Scientist: The target is a probable branched-chain-amino-acid aminotransferase from a Rhodospirillaceae bacterium: MSTARYSMLSQVDDWSSGAAWVDGKFVPAGLAAVSVFDWGFTRSDVTYDVVHVWRGQFFRLADHISRFRRSVAGLRMELRLSDIELSEILHGCVRRSGLRDAYVAMILTRGEPNPKWPKRLPSAFKGSNKLVC

The starting design is a 78-residue minibinder: MRRKVVELKNDEELKELKEAIKEEAGVDFSKPVPPYYNNPLLKPTAYLMILPDGSRARLNIFKENDGSYVVTIIFLDD

This is the structural model for those sequences.
Amino acid sequence: MSTARYSMLSQVDDWSSGAAWVDGKFVPAGLAAVSVFDWGFTRSDVTYDVVHVWRGQFFRLADHISRFRRSVAGLRMELRLSDIELSEILHGCVRRSGLRDAYVAMILTRGEPNPKWPKRLPSAFKGSNKLVC
Amino acid sequence: MRRKVVELKNDEELKELKEAIKEEAGVDFSKPVPPYYNNPLLKPTAYLMILPDGSRARLNIFKENDGSYVVTIIFLDD
């Protein structure tokens, strides 16, 4: 993105609802989406784990990642990210959100049956219990 | 609070963004302010900005592990 014509004074605030990571990209939470044909939506073939963040510190992140992986394995799905990569994604969401206090979700769905679309991507952060300071 | 996020690929893009910000707002990149976060993995280099209308904003520059940057602007006087 070129910054030569970019105005920092614009009042448009695309990230006010928080941040998410979906399809390999960070996006504003309001733009995060999965297909309605994803089996996570149509068949509830999905698992998740939620981590509390307070003042930017994740509470027991390693334990939550371990529990998430056990849930993924129990559904016979595969998460192709290392713990370090997953942690980096979660921290990336917090950085972009600007929030000190939040709930961050790790979500894995079975995916969409069409072979043209990615299957079982980690999806969106949802900060429904964000504290407004 | 309203915020903007800018993702930058490398040091050169960060340099260009800093130059653009200096033309539009009051900021001193030699005088960082204390970090906004308590997590060393999140600690940005932070600055206070004064916008032309006199309002304040916090500028956070995060360096990513791959050499890219995330820059956030948090508008403080909403």

How does it sit?

Colleague: Its first strand lies along the target's Asp13 and Trp15, and its helix meets the target's Met8. Binder loop residues 36 to 42 reach the target's Arg55, Gly56, His91 and Arg100, while its strands face the target's Arg95 and Arg96. Every structure and binding effect here is computed, not measured. We compare each mutant with the template, meaning the best design so far.

Scientist: The binder's Arg2 hydrogen-bonds to the target's Gln11 and touches Asp13. Is glutamine in its place a predicted improvement or a regression?

Colleague: Neither; it performs on par, so the template stays. Gln2 gives up both contacts and only grazes the target's Ser16. New backbone hydrogen bonds from the binder's Arg3 may compensate.

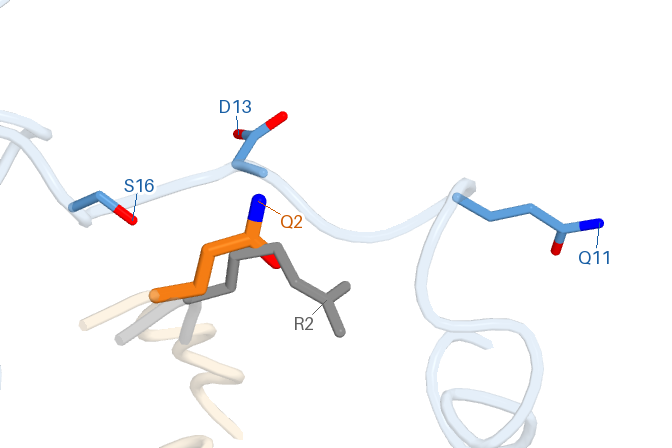
Glutamine in place of Arg2 near the target's Gln11, Asp13 and Ser16, with the old side chain gray, the new one orange and target residues blue. In every panel, a dashed line is a polar contact in that particular model; the description keeps to bonds found in a majority of the models.

Scientist: The binder's Tyr37 rests against the target's Arg100. With glutamine there, should we expect improvement?

Colleague: No, expect a steep decline. The mutant has no reliable modelled placement. An aromatic ring can lie flat against arginine, and glutamine probably cannot supply that broad surface.

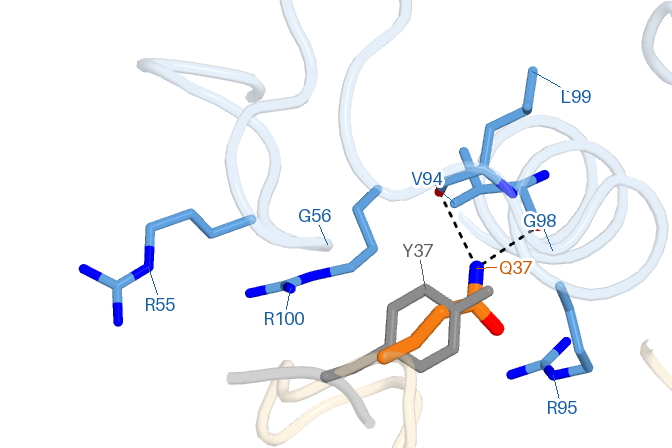
Glutamine in place of Tyr37, with target residues including Arg55, Leu99 and Arg100.

Scientist: Any predicted binding penalty from alanine in place of the binder's Val5, which touches the target's Trp15 and Arg96?

Colleague: None; it's a bonus, and this becomes the template. Ala5 keeps Trp15, leaves Arg96 and makes a backbone hydrogen bond with the target's Asp13. The binder's Arg3 also bonds to the target's backbone at Trp15 and Ser16. A smaller side chain seems to let the strand settle closer.

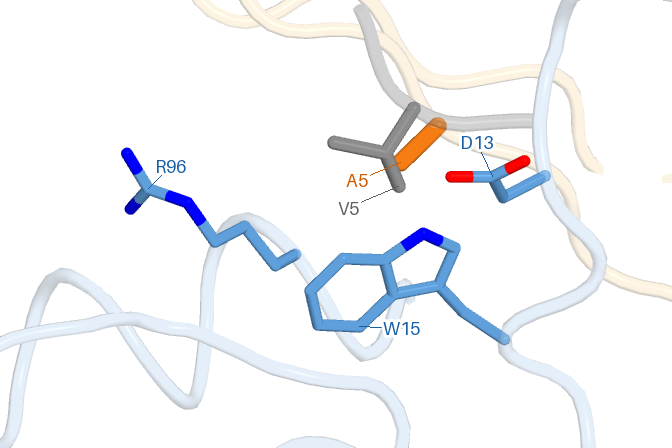
Alanine in place of Val5, with the target's Asp13, Trp15 and Arg96.

Scientist: The binder's Ile74 touches the target's Gly98. Would modelled binding be better or worse with glycine there?

Colleague: Worse, apparently. Gly74 has no lasting target contact, and new salt bridges elsewhere do not rescue it. Glycine may also loosen the binder's strand.

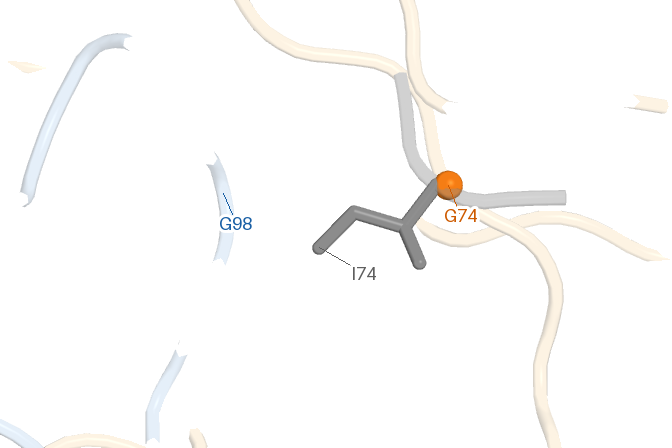
Glycine in place of Ile74, with the target's Gly98.

Scientist: The binder's Glu64 forms a salt bridge with the target's Arg95. Is predicted binding improved by lysine in its place?

Colleague: It appears not; binding worsens. The bridge disappears and Lys64 sits near the target's Arg96, so attraction probably gives way to repulsion.

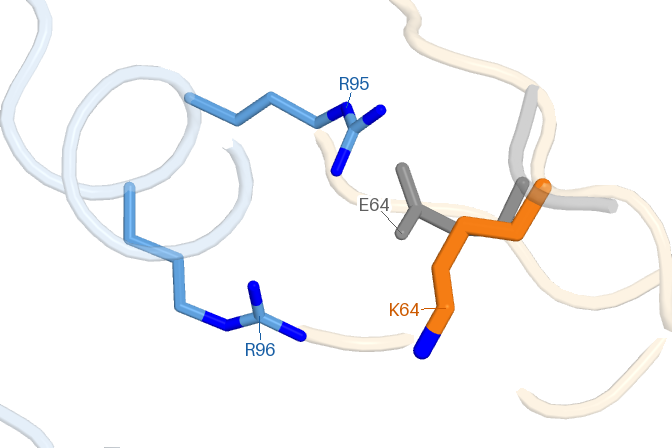
Lysine in place of Glu64, with the target's Arg95 and Arg96.

Scientist: The binder's Val70 lies against the target's Arg96. Is phenylalanine there predicted to improve on the template?

Colleague: No, a large step backward, with no dependable docked structure. The ring is probably too bulky for the space valine fills.

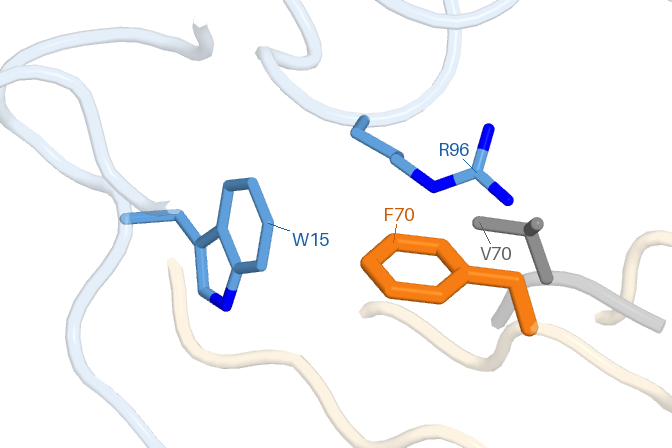
Phenylalanine in place of Val70, with the target's Trp15 and Arg96.

Scientist: Take glycine in place of the binder's Leu42 together with serine in place of Ile74. Leu42 nestles among the target's Gly56, His91, Val94 and Arg95, and Ile74 touches Gly98. Predicted improvement or regression?

Colleague: A severe regression, and the binder's position becomes uncertain. Removing leucine plausibly empties a hydrophobic anchoring site, but glycine at 74 also hurt, so neither replacement can take the blame alone.

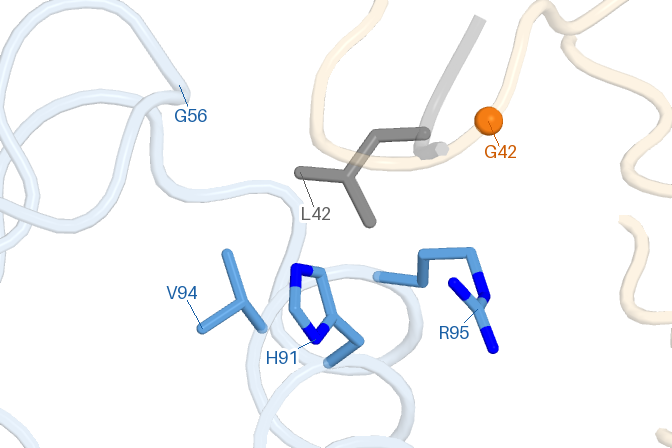
Glycine in place of Leu42, with the target's Gly56, His91, Val94 and Arg95.

Scientist: The binder's Tyr36 touches the target's Arg100 and hydrogen-bonds to it through the backbone. Should we expect improvement from glutamine there?

Colleague: Yes, improvement expected, and it joins the template. Gln36 keeps both interactions, so the ring seems unnecessary here. The binder's Ile74 leaves the target's Gly98, and the contacts don't explain the gain.

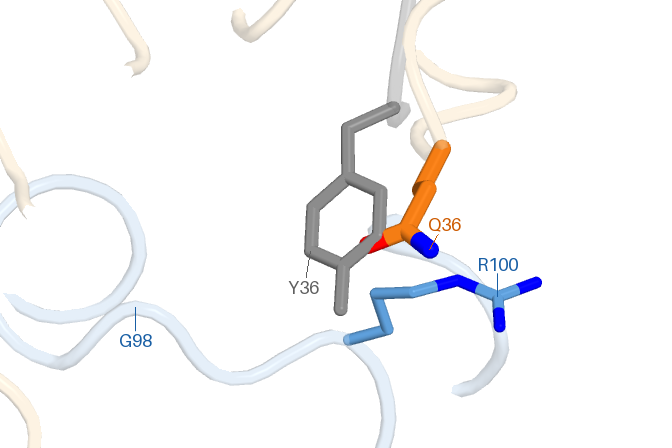
Glutamine in place of Tyr36, with the target's Gly98 and Arg100.

Scientist: The binder's Asn38 lies against the target's Arg55, with a hydrogen bond between their backbones. Any predicted penalty from threonine in its place?

Colleague: Yes, a penalty. Thr38 bonds to the target's Gln57 but loses Arg55. Its branched side chain may disfavor the loop shape that lets the backbones pair.

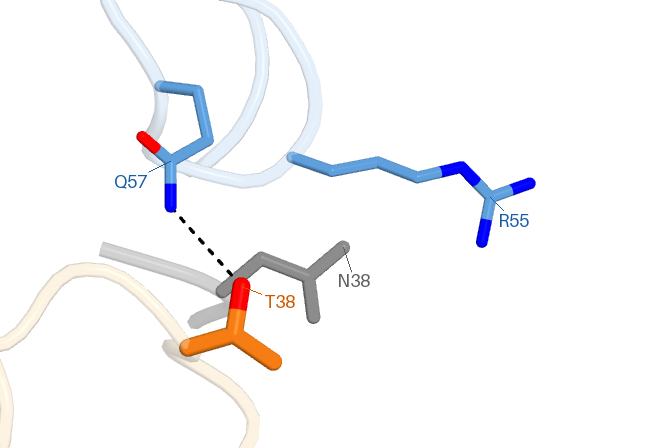
Threonine in place of Asn38, with the target's Arg55 and Gln57.

Scientist: The binder's Ile21 now just brushes the target's Leu9. Would modelled binding be better or worse with methionine?

Colleague: Worse, although Met21 reaches the target's Met8 and Leu9. The added contact doesn't account for that; perhaps the flexible side chain is costly to hold still.

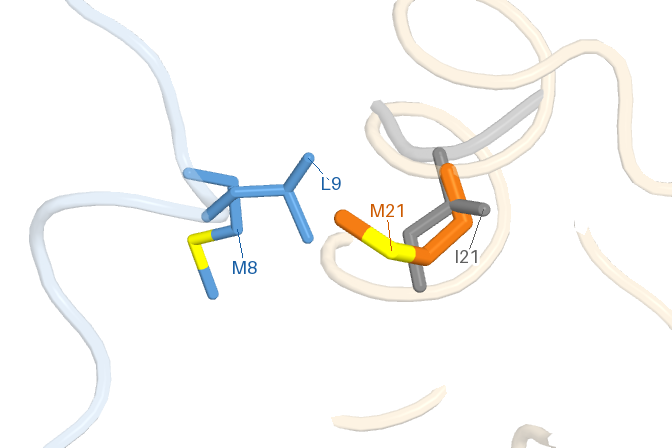
Methionine in place of Ile21, with the target's Met8 and Leu9.

Scientist: Consider leucine in place of that Ile21, plus glutamate in place of the binder's Leu41, which touches the target's His91 and bonds through its backbone to Arg95. Is predicted binding improved?

Colleague: It appears so, and both enter the template. Glu41 keeps the backbone bond and adds a hydrogen bond to His91, while the binder's Tyr37 gains the target's Leu99. Leu21 has no persistent target contact. Glutamate plausibly suits the histidine and nearby positive charge, but the credit belongs to the pair.

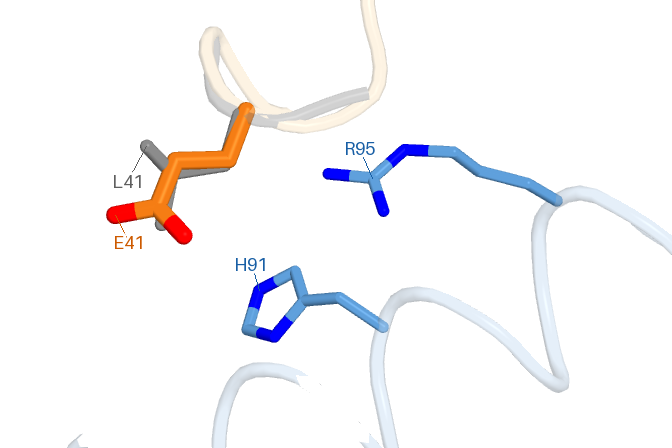
Glutamate in place of Leu41, with the target's His91 and Arg95.

Scientist: The binder's Glu7 lies along the target's Arg96 and forms a salt bridge with it. Is aspartate there a predicted improvement?

Colleague: No, roughly equal, so Glu7 stays. Asp7 loses the side-by-side contact but keeps the bridge, suggesting that charge matters more than length.

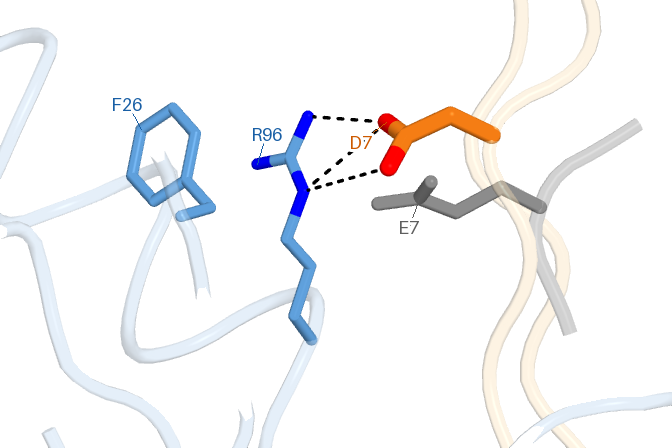
Aspartate in place of Glu7, with the target's Phe26 and Arg96.

Scientist: What about tyrosine back in place of the binder's Gln36, beside the target's Arg100, with asparagine in place of Glu64, which bridges to Arg95? Predicted improvement or regression?

Colleague: A large regression, with no trustworthy placement. Earlier templates docked with Tyr36, so losing the acid at 64 may contribute, as the lysine mutant suggests. This pair cannot separate the effects.

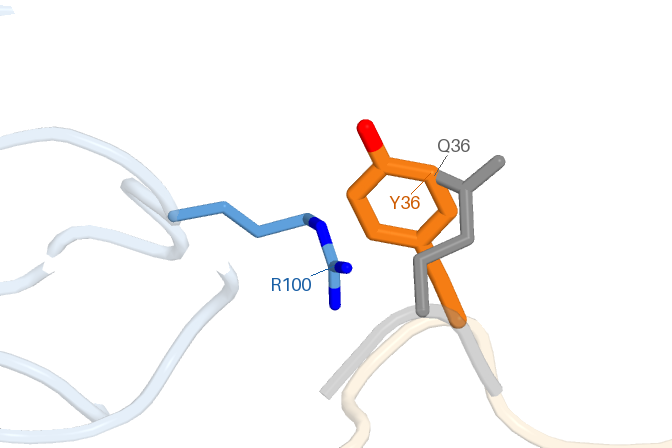
Tyrosine in place of Gln36, with the target's Arg100.

Scientist: The binder's Glu16 skims the target's Met8, and its Glu24 touches Leu9. With lysine in place of Glu16 and tyrosine in place of Glu24, should we expect improvement?

Colleague: No, expect a decline. Tyr24 still touches Leu9, Lys16 finds no steady partner, and the binder's Glu41 loses its bond to the target's His91. Removing negative charge may be unhelpful against this arginine-rich site, but neither replacement is isolated.

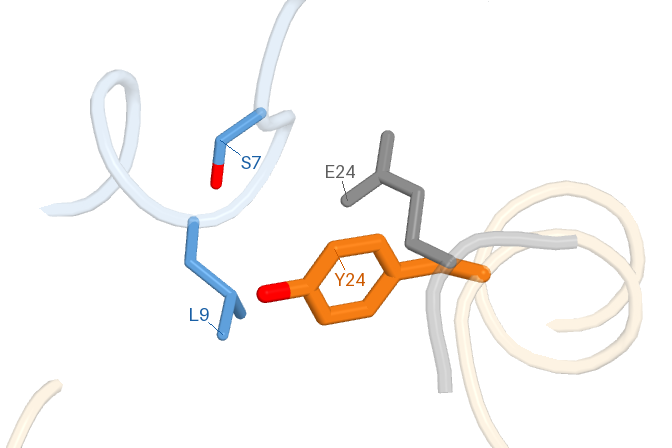
Tyrosine in place of Glu24, with the target's Ser7 and Leu9.

Scientist: The binder's Ala5 touches the target's Trp15 and pairs backbones with Asp13. Any predicted penalty from tyrosine in its place?

Colleague: Yes, a heavy one, and no convincing complex emerges. A large ring probably crowds the strand away, consistent with alanine outperforming valine.

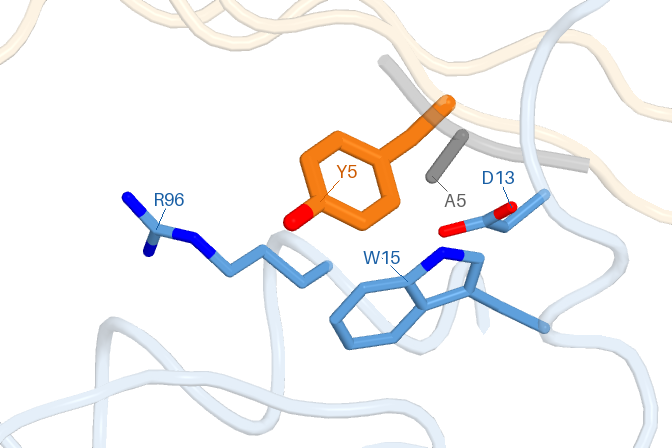
Tyrosine in place of Ala5, with the target's Asp13, Trp15 and Arg96.

Scientist: The binder's Leu17 touches the target's Met8. Would modelled binding be better or worse with phenylalanine?

Colleague: Better, and it joins the template. Phe17 covers both Met8 and the target's Val12. The binder's Leu21 now meets Met8, its Lys4 bonds to the Val12 backbone, and its Thr72 reaches the target's Arg96. The ring seems to fill out a hydrophobic patch with room to spare.

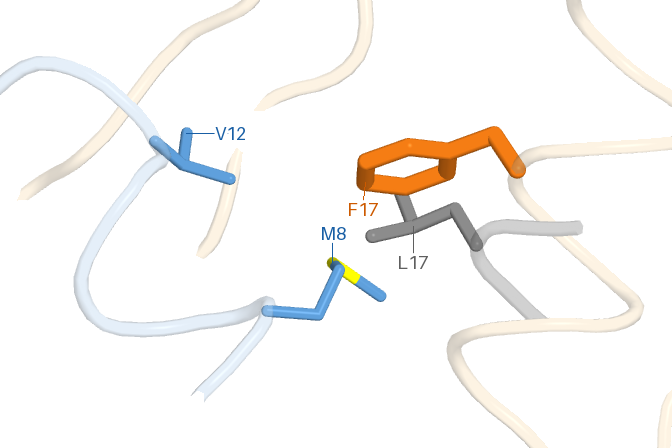
Phenylalanine in place of Leu17, with the target's Met8 and Val12.

Scientist: The binder's Tyr37 now rests on the target's Leu99 and Arg100. Is predicted binding improved by aspartate there?

Colleague: It appears not; binding worsens. Asp37 forms a salt bridge with Arg100 and touches the target's Arg55, but leaves Leu99. The binder's Asn38 and Asn39 lose their hydrogen bonds to the target's Arg55 and His91, respectively, suggesting the loop shifts.

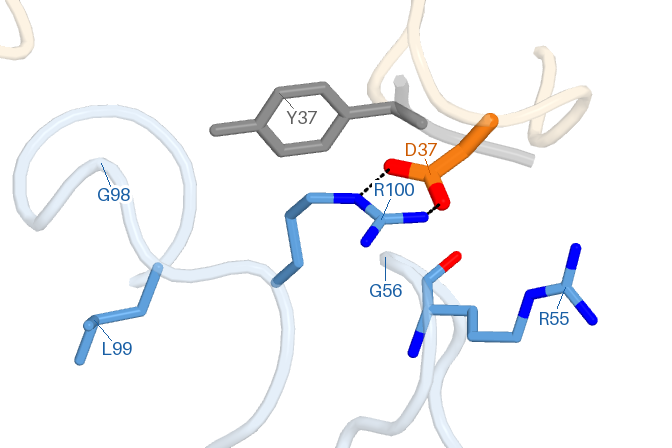
Aspartate in place of Tyr37, with target residues including Arg55, Leu99 and Arg100.

Scientist: Is glutamate in place of that same Tyr37, against Leu99 and Arg100, a predicted improvement?

Colleague: No, a step backward. Glu37 also bridges to Arg100 and touches the target's Gly56, but leaves Leu99, while the binder's Asn38 and Asn39 lose bonds to the target's backbone. Glutamine and both acids all fall short, so the ring probably supports this loop in a way charge cannot.

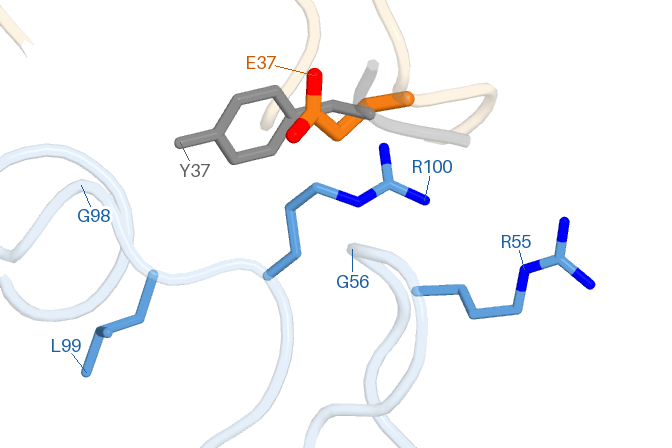
Glutamate in place of Tyr37, with target residues including Gly56, Leu99 and Arg100.

Scientist: The binder's Ala5 now touches the target's Trp15 and Arg96, still pairing with Asp13. Is histidine there a predicted improvement or a regression?

Colleague: A large regression. His5 keeps both side-chain contacts and hydrogen-bonds to Trp15, but the backbone bond to Asp13 goes. The binder's Lys4 and Phe17 also lose interactions with the target's Val12. Again, bulk seems to pry the strand away.

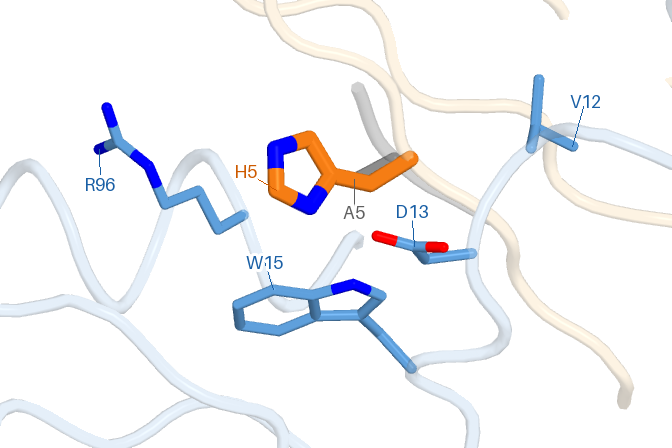
Histidine in place of Ala5, with the target's Val12, Asp13, Trp15 and Arg96.

Scientist: Which design comes out best overall?

Colleague: The template carrying Ala5, Phe17, Leu21, Gln36 and Glu41. It is predicted to bind far better than the start, with a confidently modelled interface.

Its sequence is: MRRKAVELKNDEELKEFKEALKEEAGVDFSKPVPPQYNNPELKPTAYLMILPDGSRARLNIFKENDGSYVVTIIFLDD

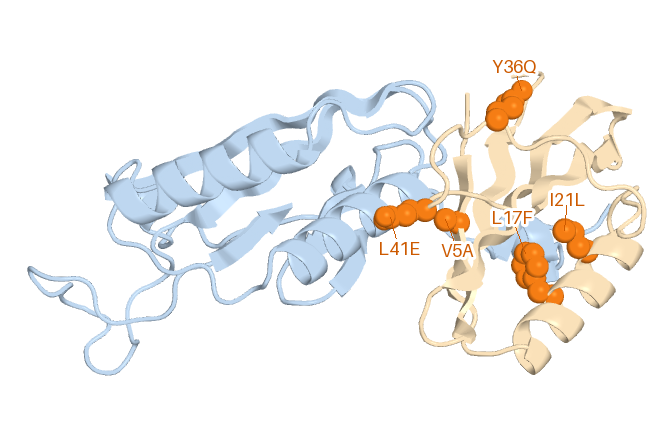
The whole final complex, with the target pale blue, the binder pale orange and side chains that differ from the start as orange spheres.

Scientist: What does this target want from a binder?

Colleague: The predictions favor a tiny side chain at binder position 5, letting the first strand hug the target's Asp13 to Ser16, and phenylalanine at 17 over the target's Met8 and Val12. Facing the target's Arg95 and Arg96, they favor glutamate at 64, either acid at 7 and a compact valine at 70.

In the binder's loop, they favor glutamine at 36, tyrosine at 37 against the target's Leu99 and Arg100, and asparagine at 38 for backbone pairing with Arg55. Leu42 and Glu41, near the target's His91, and Leu21 on the binder's helix look useful too, though they are supported only by paired replacements.

They disfavor rings at binder positions 5 and 70, lysine at 64, methionine at 21 and glycine at 74. They also disfavor trading Tyr37 for a salt bridge: here, a new contact tends not to pay when it costs backbone hydrogen bonds.